Researcher: An arginine in a loop stands beside a patch of leucines and valine on this target, an HTH merR-type domain-containing protein from unclassified Chloroflexota. The binder is a nanobody, numbered sequentially along its chain.

Target: MAANYRKRDSLPARMLTVSEVAEVLHVHPNTVRAWSRSGLLKAYRVGYRQDRRFKLQDINEFLISKQM

Starting nanobody: QVQLVESGGGLVQAGGSLRLSCAASGNLPILHEVGWYRQTPGSQRELVATIIINKRGPAGNTNYVDSVKGRFTISGDNAKNTVYLQMSSLKPEDTAVYYCNLQQASRTGPGLSDYWGQGTQVTVSS

Here is the predicted structure of the unmutated complex.
């Protein structure tokens, strides 16, 4: 029960780094980078360094499509 | 939809241990993030620990707030759709209602869908 707790919709969607995706999927970070570069896994570029970030939703959609 | 049920709370002496469980039911995505939060009366909920669950493999990407590092461990058991918070070396300041949270992307709009359990009380006596 969250009676005294406001919904936290204002927080940004959790995004994962290349390293975090690699860890969760048990692949090398370069595999994640290749998936991003080829367009198979959608990546977002953030900040001055244009670091890659990934949304869990996009990773889940990628995993479903790859199983086929 | 997802439903979350916490359990494992109770009264324990300082220095003791408890294991909290967060059992999830419903349609869970392959990857989803589960977090434990805690709240005392008059304060905002604070994050304690998070884990990313992968239904097709081992969990990873754990994070902890500094005040619990080395004392609490978050883990998952895919066979039971359950996330645990193992709490050790408990202190009176750990006294709170503990809530589990599951976040997933909304199918029909921007942002995240949050699911919360009803909470379980942890009381640590000195």
């Amino acid at each position: 029960m969250a009676a005294n707790y406001r919904k936290r919709d204002s927080l940004p969607a959790r995004m994962l780094t290349v390293s975090e995706v690699a860890e969760v999927l048990h692949v090398h970070p370069n595999t994640v980078r290749a998936w991003s570069r080829s367009g198979l896994l959608k990546a977002y570029r953030v900040g001055y360094r244009q670091d890659r970030r990934f949304k869990l939703q996009d990773i889940n959609e990628f995993l479903i499509s790859k199983q086929m | 939809q997802v439903q979350l049920v916490e359990s494992g709370g109770g009264l324990v002496q300082a220095g003791g241990s408890l294991r909290l469980s967060c059992a999830a039911s419903g349609n869970l995505p392959i990857l989803h993030e589960v977090g434990w939060y805690r709240q005392t009366p008059g304060s905002q909920r604070e994050l304690v620990a998070t884990i990313i669950i992968n239904k097709r493999g081992p969990a990873g990407n754990t994070n902890y707030v500094d005040s619990v590092k080395g004392r609490f461990t978050i883990s998952g058991d895919n066979a039971k759709n359950t996330v645990y918070l193992q709490m050790s070396s408990l202190k009176p300041e750990d006294t709170a209602v503990y809530y589990c949270n599951l976040q997933q992307a909304s199918r029909t709009g921007p942002g995240l869908s949050d699911y919360w359990g009803q909470g379980t009380q942890v009381t640590v006596s000195s």

How do they meet?

Modeller: The structures and binding effects here all come from computation, not measurement. That arginine, target R14, forms a salt bridge with binder E33. Binder L31 and I52 cover the hydrophobic patch, while N54 hydrogen-bonds to the backbone of target V24. Each mutant is built on the incumbent, the best design so far, and replaces it only if it outranks it.

Researcher: Binder P29, in CDR1, grazes target N60. What does P29M do?

Modeller: Predicted binding is weaker, and the mutant cannot be placed reliably. Proline restricts the backbone, so it may be shaping CDR1 for its neighbours.

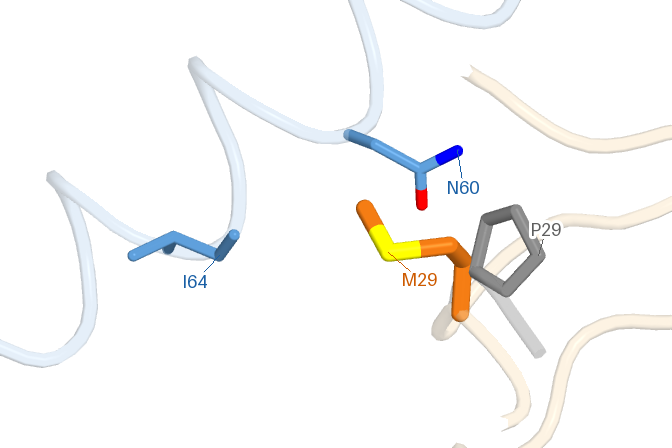
P29M near target N60 and I64, with the old side chain gray, the new one orange and target residues blue. These views use one predicted model apiece and draw its polar contacts as dashes; the description keeps to bonds found in a majority of the models.

Researcher: I30 lies against target L63 and hydrogen-bonds to N60 through its backbone, while A105 in CDR3 touches Q57. What about I30Y with A105S?

Modeller: Predicted binding is essentially unchanged, so the incumbent stays. Both side chains keep their partners. The N60 bond and binder L31's contact with V24 disappear, but framework N61 gains a hydrogen bond to R14, which may compensate.

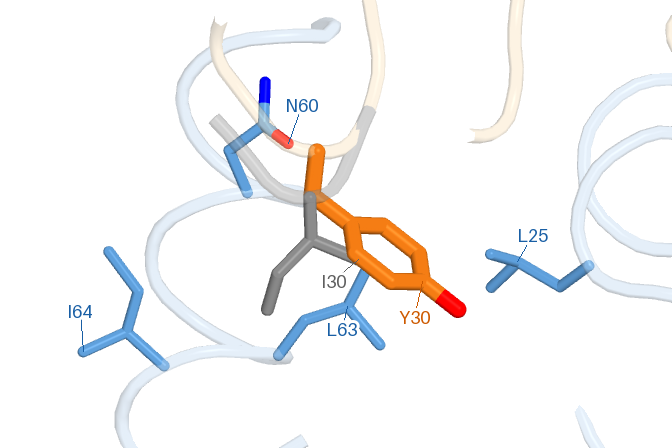
I30Y with target L25, N60, L63 and I64.

Researcher: And P29L with E33Y, changing the proline near target N60 and the glutamate paired with R14?

Modeller: This mutant is inferior by the score, with no dependable binding position. Tyrosine cannot form the salt bridge, but losing the proline could also be responsible.

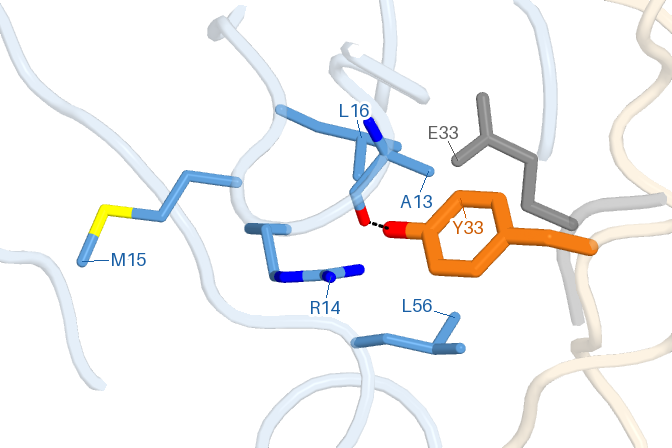
E33Y with target A13, R14, L16 and L56.

Researcher: D114 in CDR3 only brushes target R8. How does D114S fare?

Modeller: Predicted binding is stronger, and this becomes the incumbent. Serine has no lasting contact with the target, so the contacts do not explain the gain.

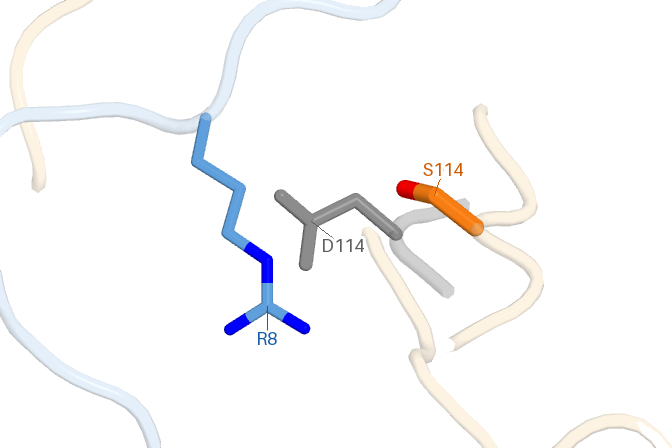
D114S near target R8.

Researcher: L31 now touches target L25, L56, I59 and L63, with a backbone bond to N60. H32 has no regular partner. What follows from L31I with H32G?

Modeller: Predicted binding is much weaker, and no reliable complex emerges. Isoleucine may fit the patch differently, or glycine may loosen CDR1; the pair cannot separate those effects.

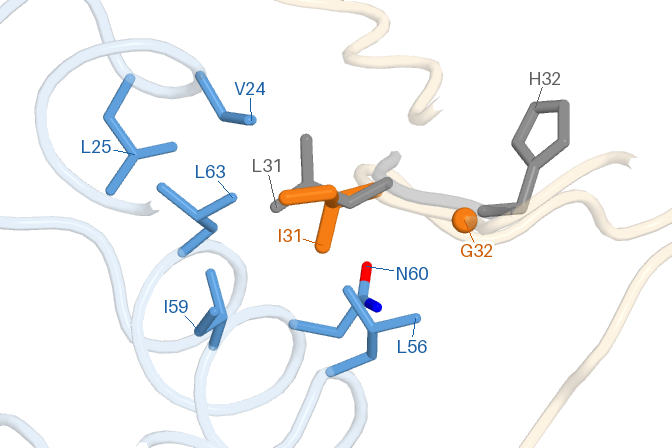
L31I and H32G with target V24, L25, L56, I59, N60 and L63.

Researcher: Take L31Q at that same patch, plus Q103L and L112Y in CDR3. Q103 makes no consistent contact, and L112 skims target R8 and Q57.

Modeller: The mutant is far inferior by the score, and its placement is uncertain. A polar amide among hydrophobic side chains is a plausible cost, although either CDR3 mutation could contribute.

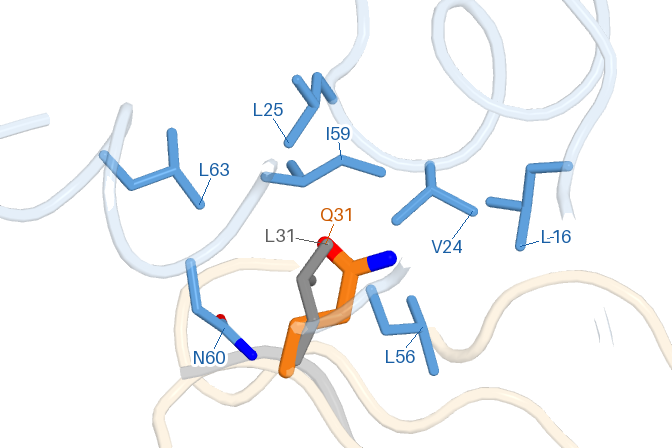
L31Q overlaid on the earlier complex, with target V24, L25, L56, I59 and L63.

Researcher: What about L31V, again at the patch, with I52L in CDR2, where isoleucine touches target L16, V24 and L56?

Modeller: Predicted binding is improved, and both mutations carry forward. The nanobody settles a little differently. V31 meets V24 and keeps the backbone bond to N60, while L52 touches L16, E20 and V24. Binder I30 regains its N60 bond, and Y37 and W116 reach target L11. The new seating may outweigh the leucine's lost contacts, though neither mutation earns the credit alone.

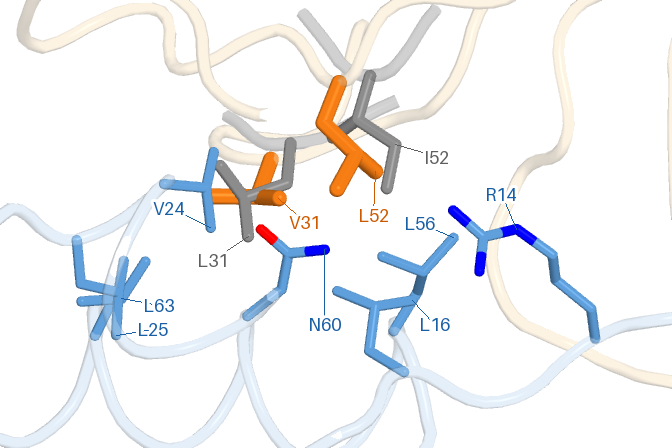
L31V and I52L with target L16, V24, L25, L56 and N60.

Researcher: P29 still grazes target N60, and E33 still pairs with R14. How about P29V with E33D?

Modeller: Predicted binding is sharply reduced. V29 rests against N60, D33 keeps the salt bridge and binder L112 reaches L56. However, V31 leaves V24, and Y37 and W116 leave L11. The shorter acid or the missing proline may disturb the seating; keeping the charge is not enough here.

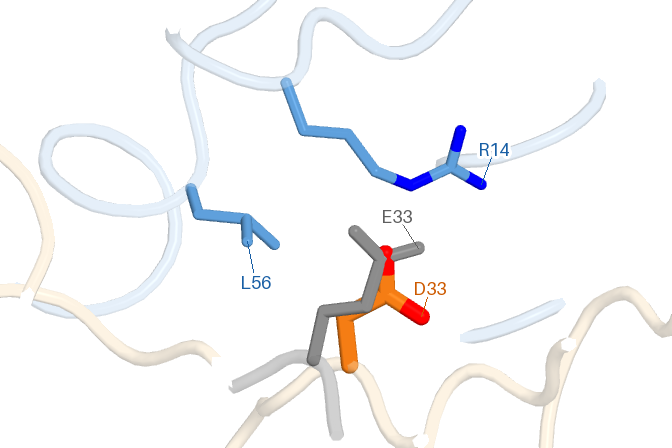
E33D with target R14 and L56.

Researcher: And E33G alone, removing the side chain that meets target R14?

Modeller: Much weaker predicted binding results. The nanobody adopts a different orientation, with G33 just brushing L63 and I64. This single mutation suggests that the glutamate helps anchor the binder at R14.

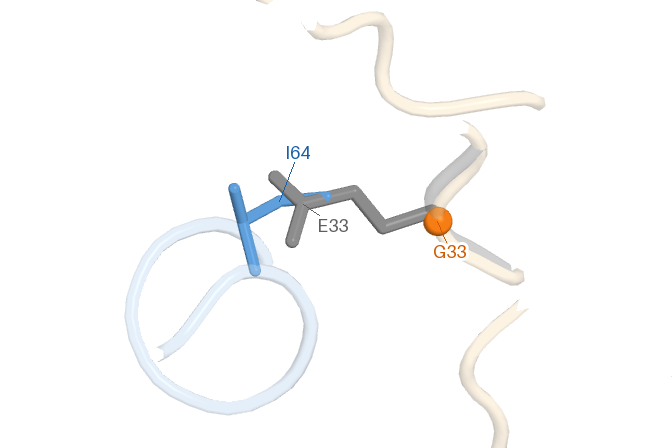
E33G near target I64, with the old binder overlaid.

Researcher: I53 in CDR2 lightly touches target V24, and R107 in CDR3 has no stable partner. What do I53L and R107P give?

Modeller: A mutant superior by the score, and a new incumbent. L53 still only skims V24, and P107 has no partner either. Proline might steady CDR3, but the contacts offer no explanation.

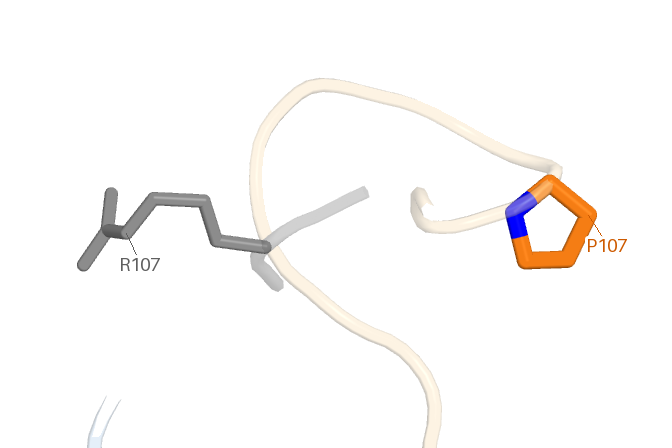
R107P with the old binder overlaid and no target residue close enough to draw.

Researcher: N54 bonds to the backbone of target V24, and G111 in CDR3 grazes Q57. What happens with N54I and G111S?

Modeller: Predicted binding is greatly reduced, with no trustworthy placement. Isoleucine's side chain cannot make that hydrogen bond, a likely cost, though serine may also constrain a turn that needs glycine.

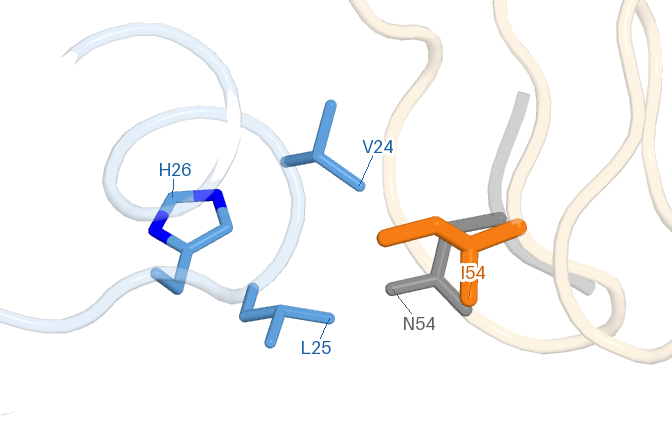
N54I with target V24, L25 and H26.

Researcher: K55 in CDR2 has no consistent contact, and L112 rests on target A13. What about K55R with L112T?

Modeller: Predicted binding is about unchanged, and neither is adopted. R55 finds no partner and T112 still touches A13, so that contact seems not to need leucine's bulk.

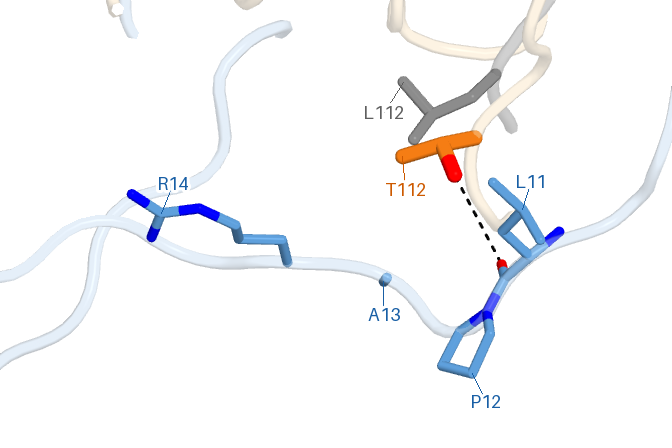
L112T with target L11, P12, A13 and R14.

Researcher: Suppose L112T, at target A13, comes with T50S and Q103I. T50 in CDR2 has no regular partner, and Q103 now touches L11.

Modeller: Predicted binding is stronger, and all three join the incumbent. The binder shifts: I103 grazes R14, S50 and T112 have no lasting contacts, and A105 leaves Q57. V31 gains target L56, so closer seating on the hydrophobic patch may be the benefit, with no single mutation isolated.

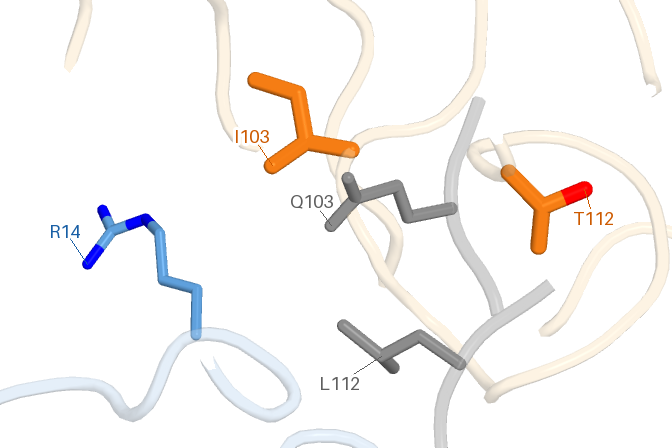
Q103I and L112T near target R14, with the old binder overlaid.

Researcher: P58 in CDR2 now just brushes target V24. How does P58Y compare?

Modeller: It is inferior by the score. Tyrosine lies against target H26, but that contact may not repay losing proline's hold on the loop shape.

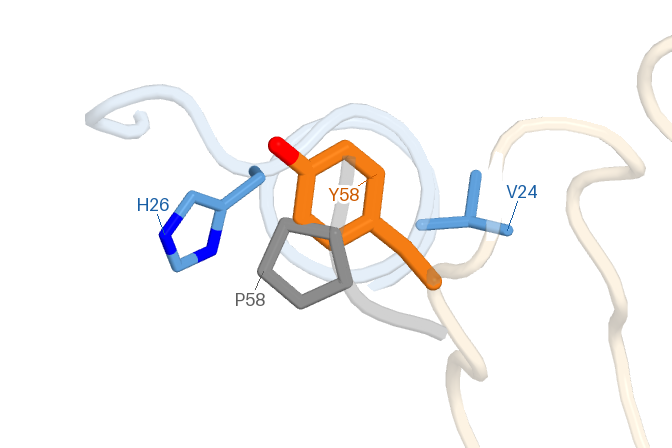
P58Y with target V24 and H26.

Researcher: L52 touches target L16, E20 and V24. What does L52F do?

Modeller: Predicted binding is reduced. Phenylalanine keeps those partners and adds R14. Binder N101 and L102 gain hydrogen bonds to R8, but binder R45 comes near the like-charged target R6. That repulsion, or crowding by the ring, may outweigh the extra contacts.

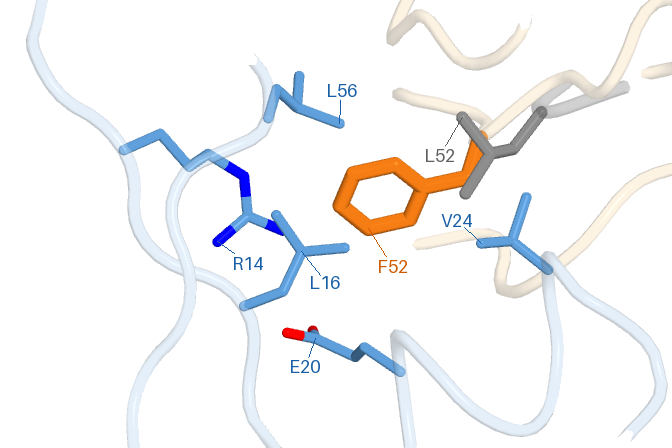
L52F with target R14, L16, E20, V24 and L56.

Researcher: Neither G57 in CDR2 nor S114 holds a target contact. What about G57R with S114D?

Modeller: There is little to choose: predicted binding is effectively unchanged, and the incumbent stands. R57 touches target H26, and D114 forms a salt bridge with R8. Exposed contacts like these may be worth little, or the mutations may offset each other.

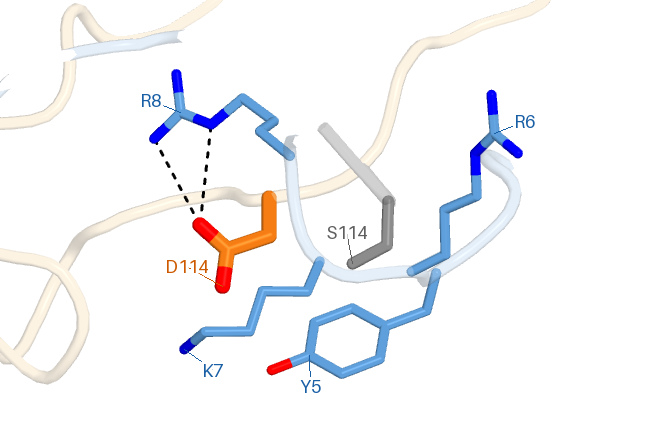
S114D with target Y5, R6, K7 and R8, with the old binder overlaid.

Researcher: L52 sits on target L16, E20 and V24, L53 skims V24, and I103 grazes R14. What if they become L52I, L53I and I103L?

Modeller: That mutant is far inferior by the score. The binder moves, I52 loses E20, I53 still skims V24, and L103 brushes L56. Binder N61, A105 and T112 gain contacts with E23, Q57 and L11 respectively, but V31 loses both V24 and L56. Although the composition hardly changes, different branching appears to unseat the central contacts.

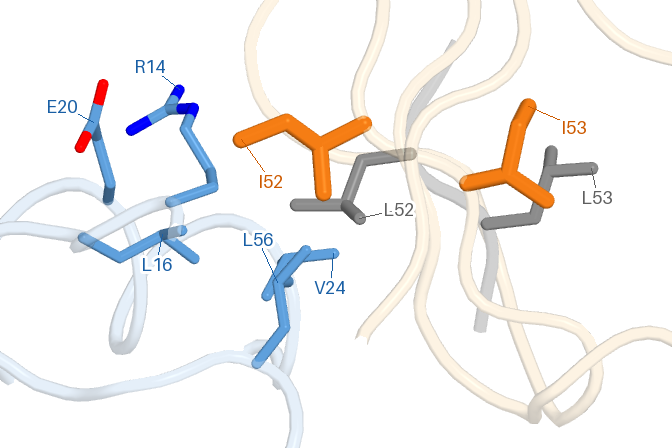
L52I and L53I with target R14, L16, E20, V24 and L56.

Researcher: And P29H with L53M, where the old residues lightly touch target N60 and V24?

Modeller: Predicted binding is weaker. Both light contacts persist, but the binder shifts. A105 reaches Q57 and T112 reaches L11 and A13, while V31 loses L56. Again, gains at the edge seem not to offset a central loss.

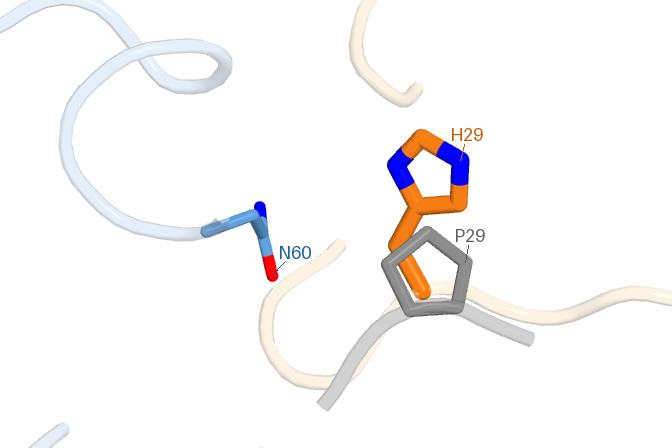
P29H near target N60.

Researcher: Which design is best overall?

Modeller: The incumbent carrying L31V, T50S, I52L, I53L, Q103I, R107P, L112T and D114S. Its predicted binding is far stronger than the start's, and its interface is modelled with confidence.

Final nanobody: QVQLVESGGGLVQAGGSLRLSCAASGNLPIVHEVGWYRQTPGSQRELVASILLNKRGPAGNTNYVDSVKGRFTISGDNAKNTVYLQMSSLKPEDTAVYYCNLIQASPTGPGTSSYWGQGTQVTVSS

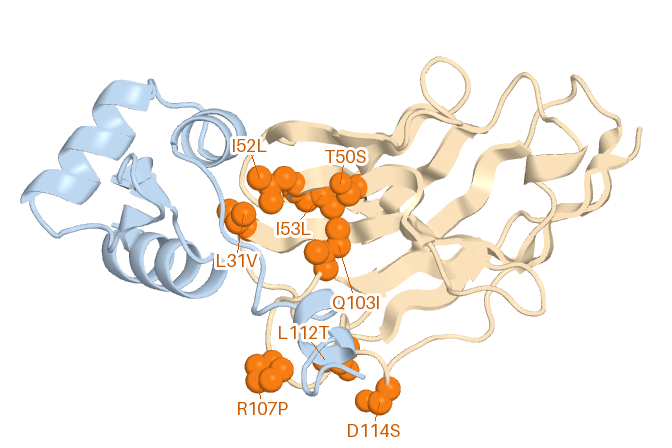
The final complex, with the target pale blue, the binder pale orange and side chains that differ from the start as orange spheres.

Researcher: What does this target want from a binder?

Modeller: The predictions favor aliphatic side chains on its hydrophobic patch: binder V31 against V24 and L56, L52 against L16, E20 and V24, and I30 against L63, where tyrosine also seems tolerated. Polar contacts surround these. Binder E33 pairs with R14, N54 bonds to the backbone of V24, and the backbones of I30 and V31 bond to N60. Framework N61 adds a contact with E20.

They also favor keeping the binder's prolines at 29 and 58, since every mutant replacing either ranks lower. They disfavor removing the glutamate at 33 or putting phenylalanine at 52 and, less certainly because other mutations come along, shortening E33, placing a polar residue at 31 or making 54 hydrophobic. Extra contacts at the rim appear to be a poor trade for loosening the hold on V24 and L56.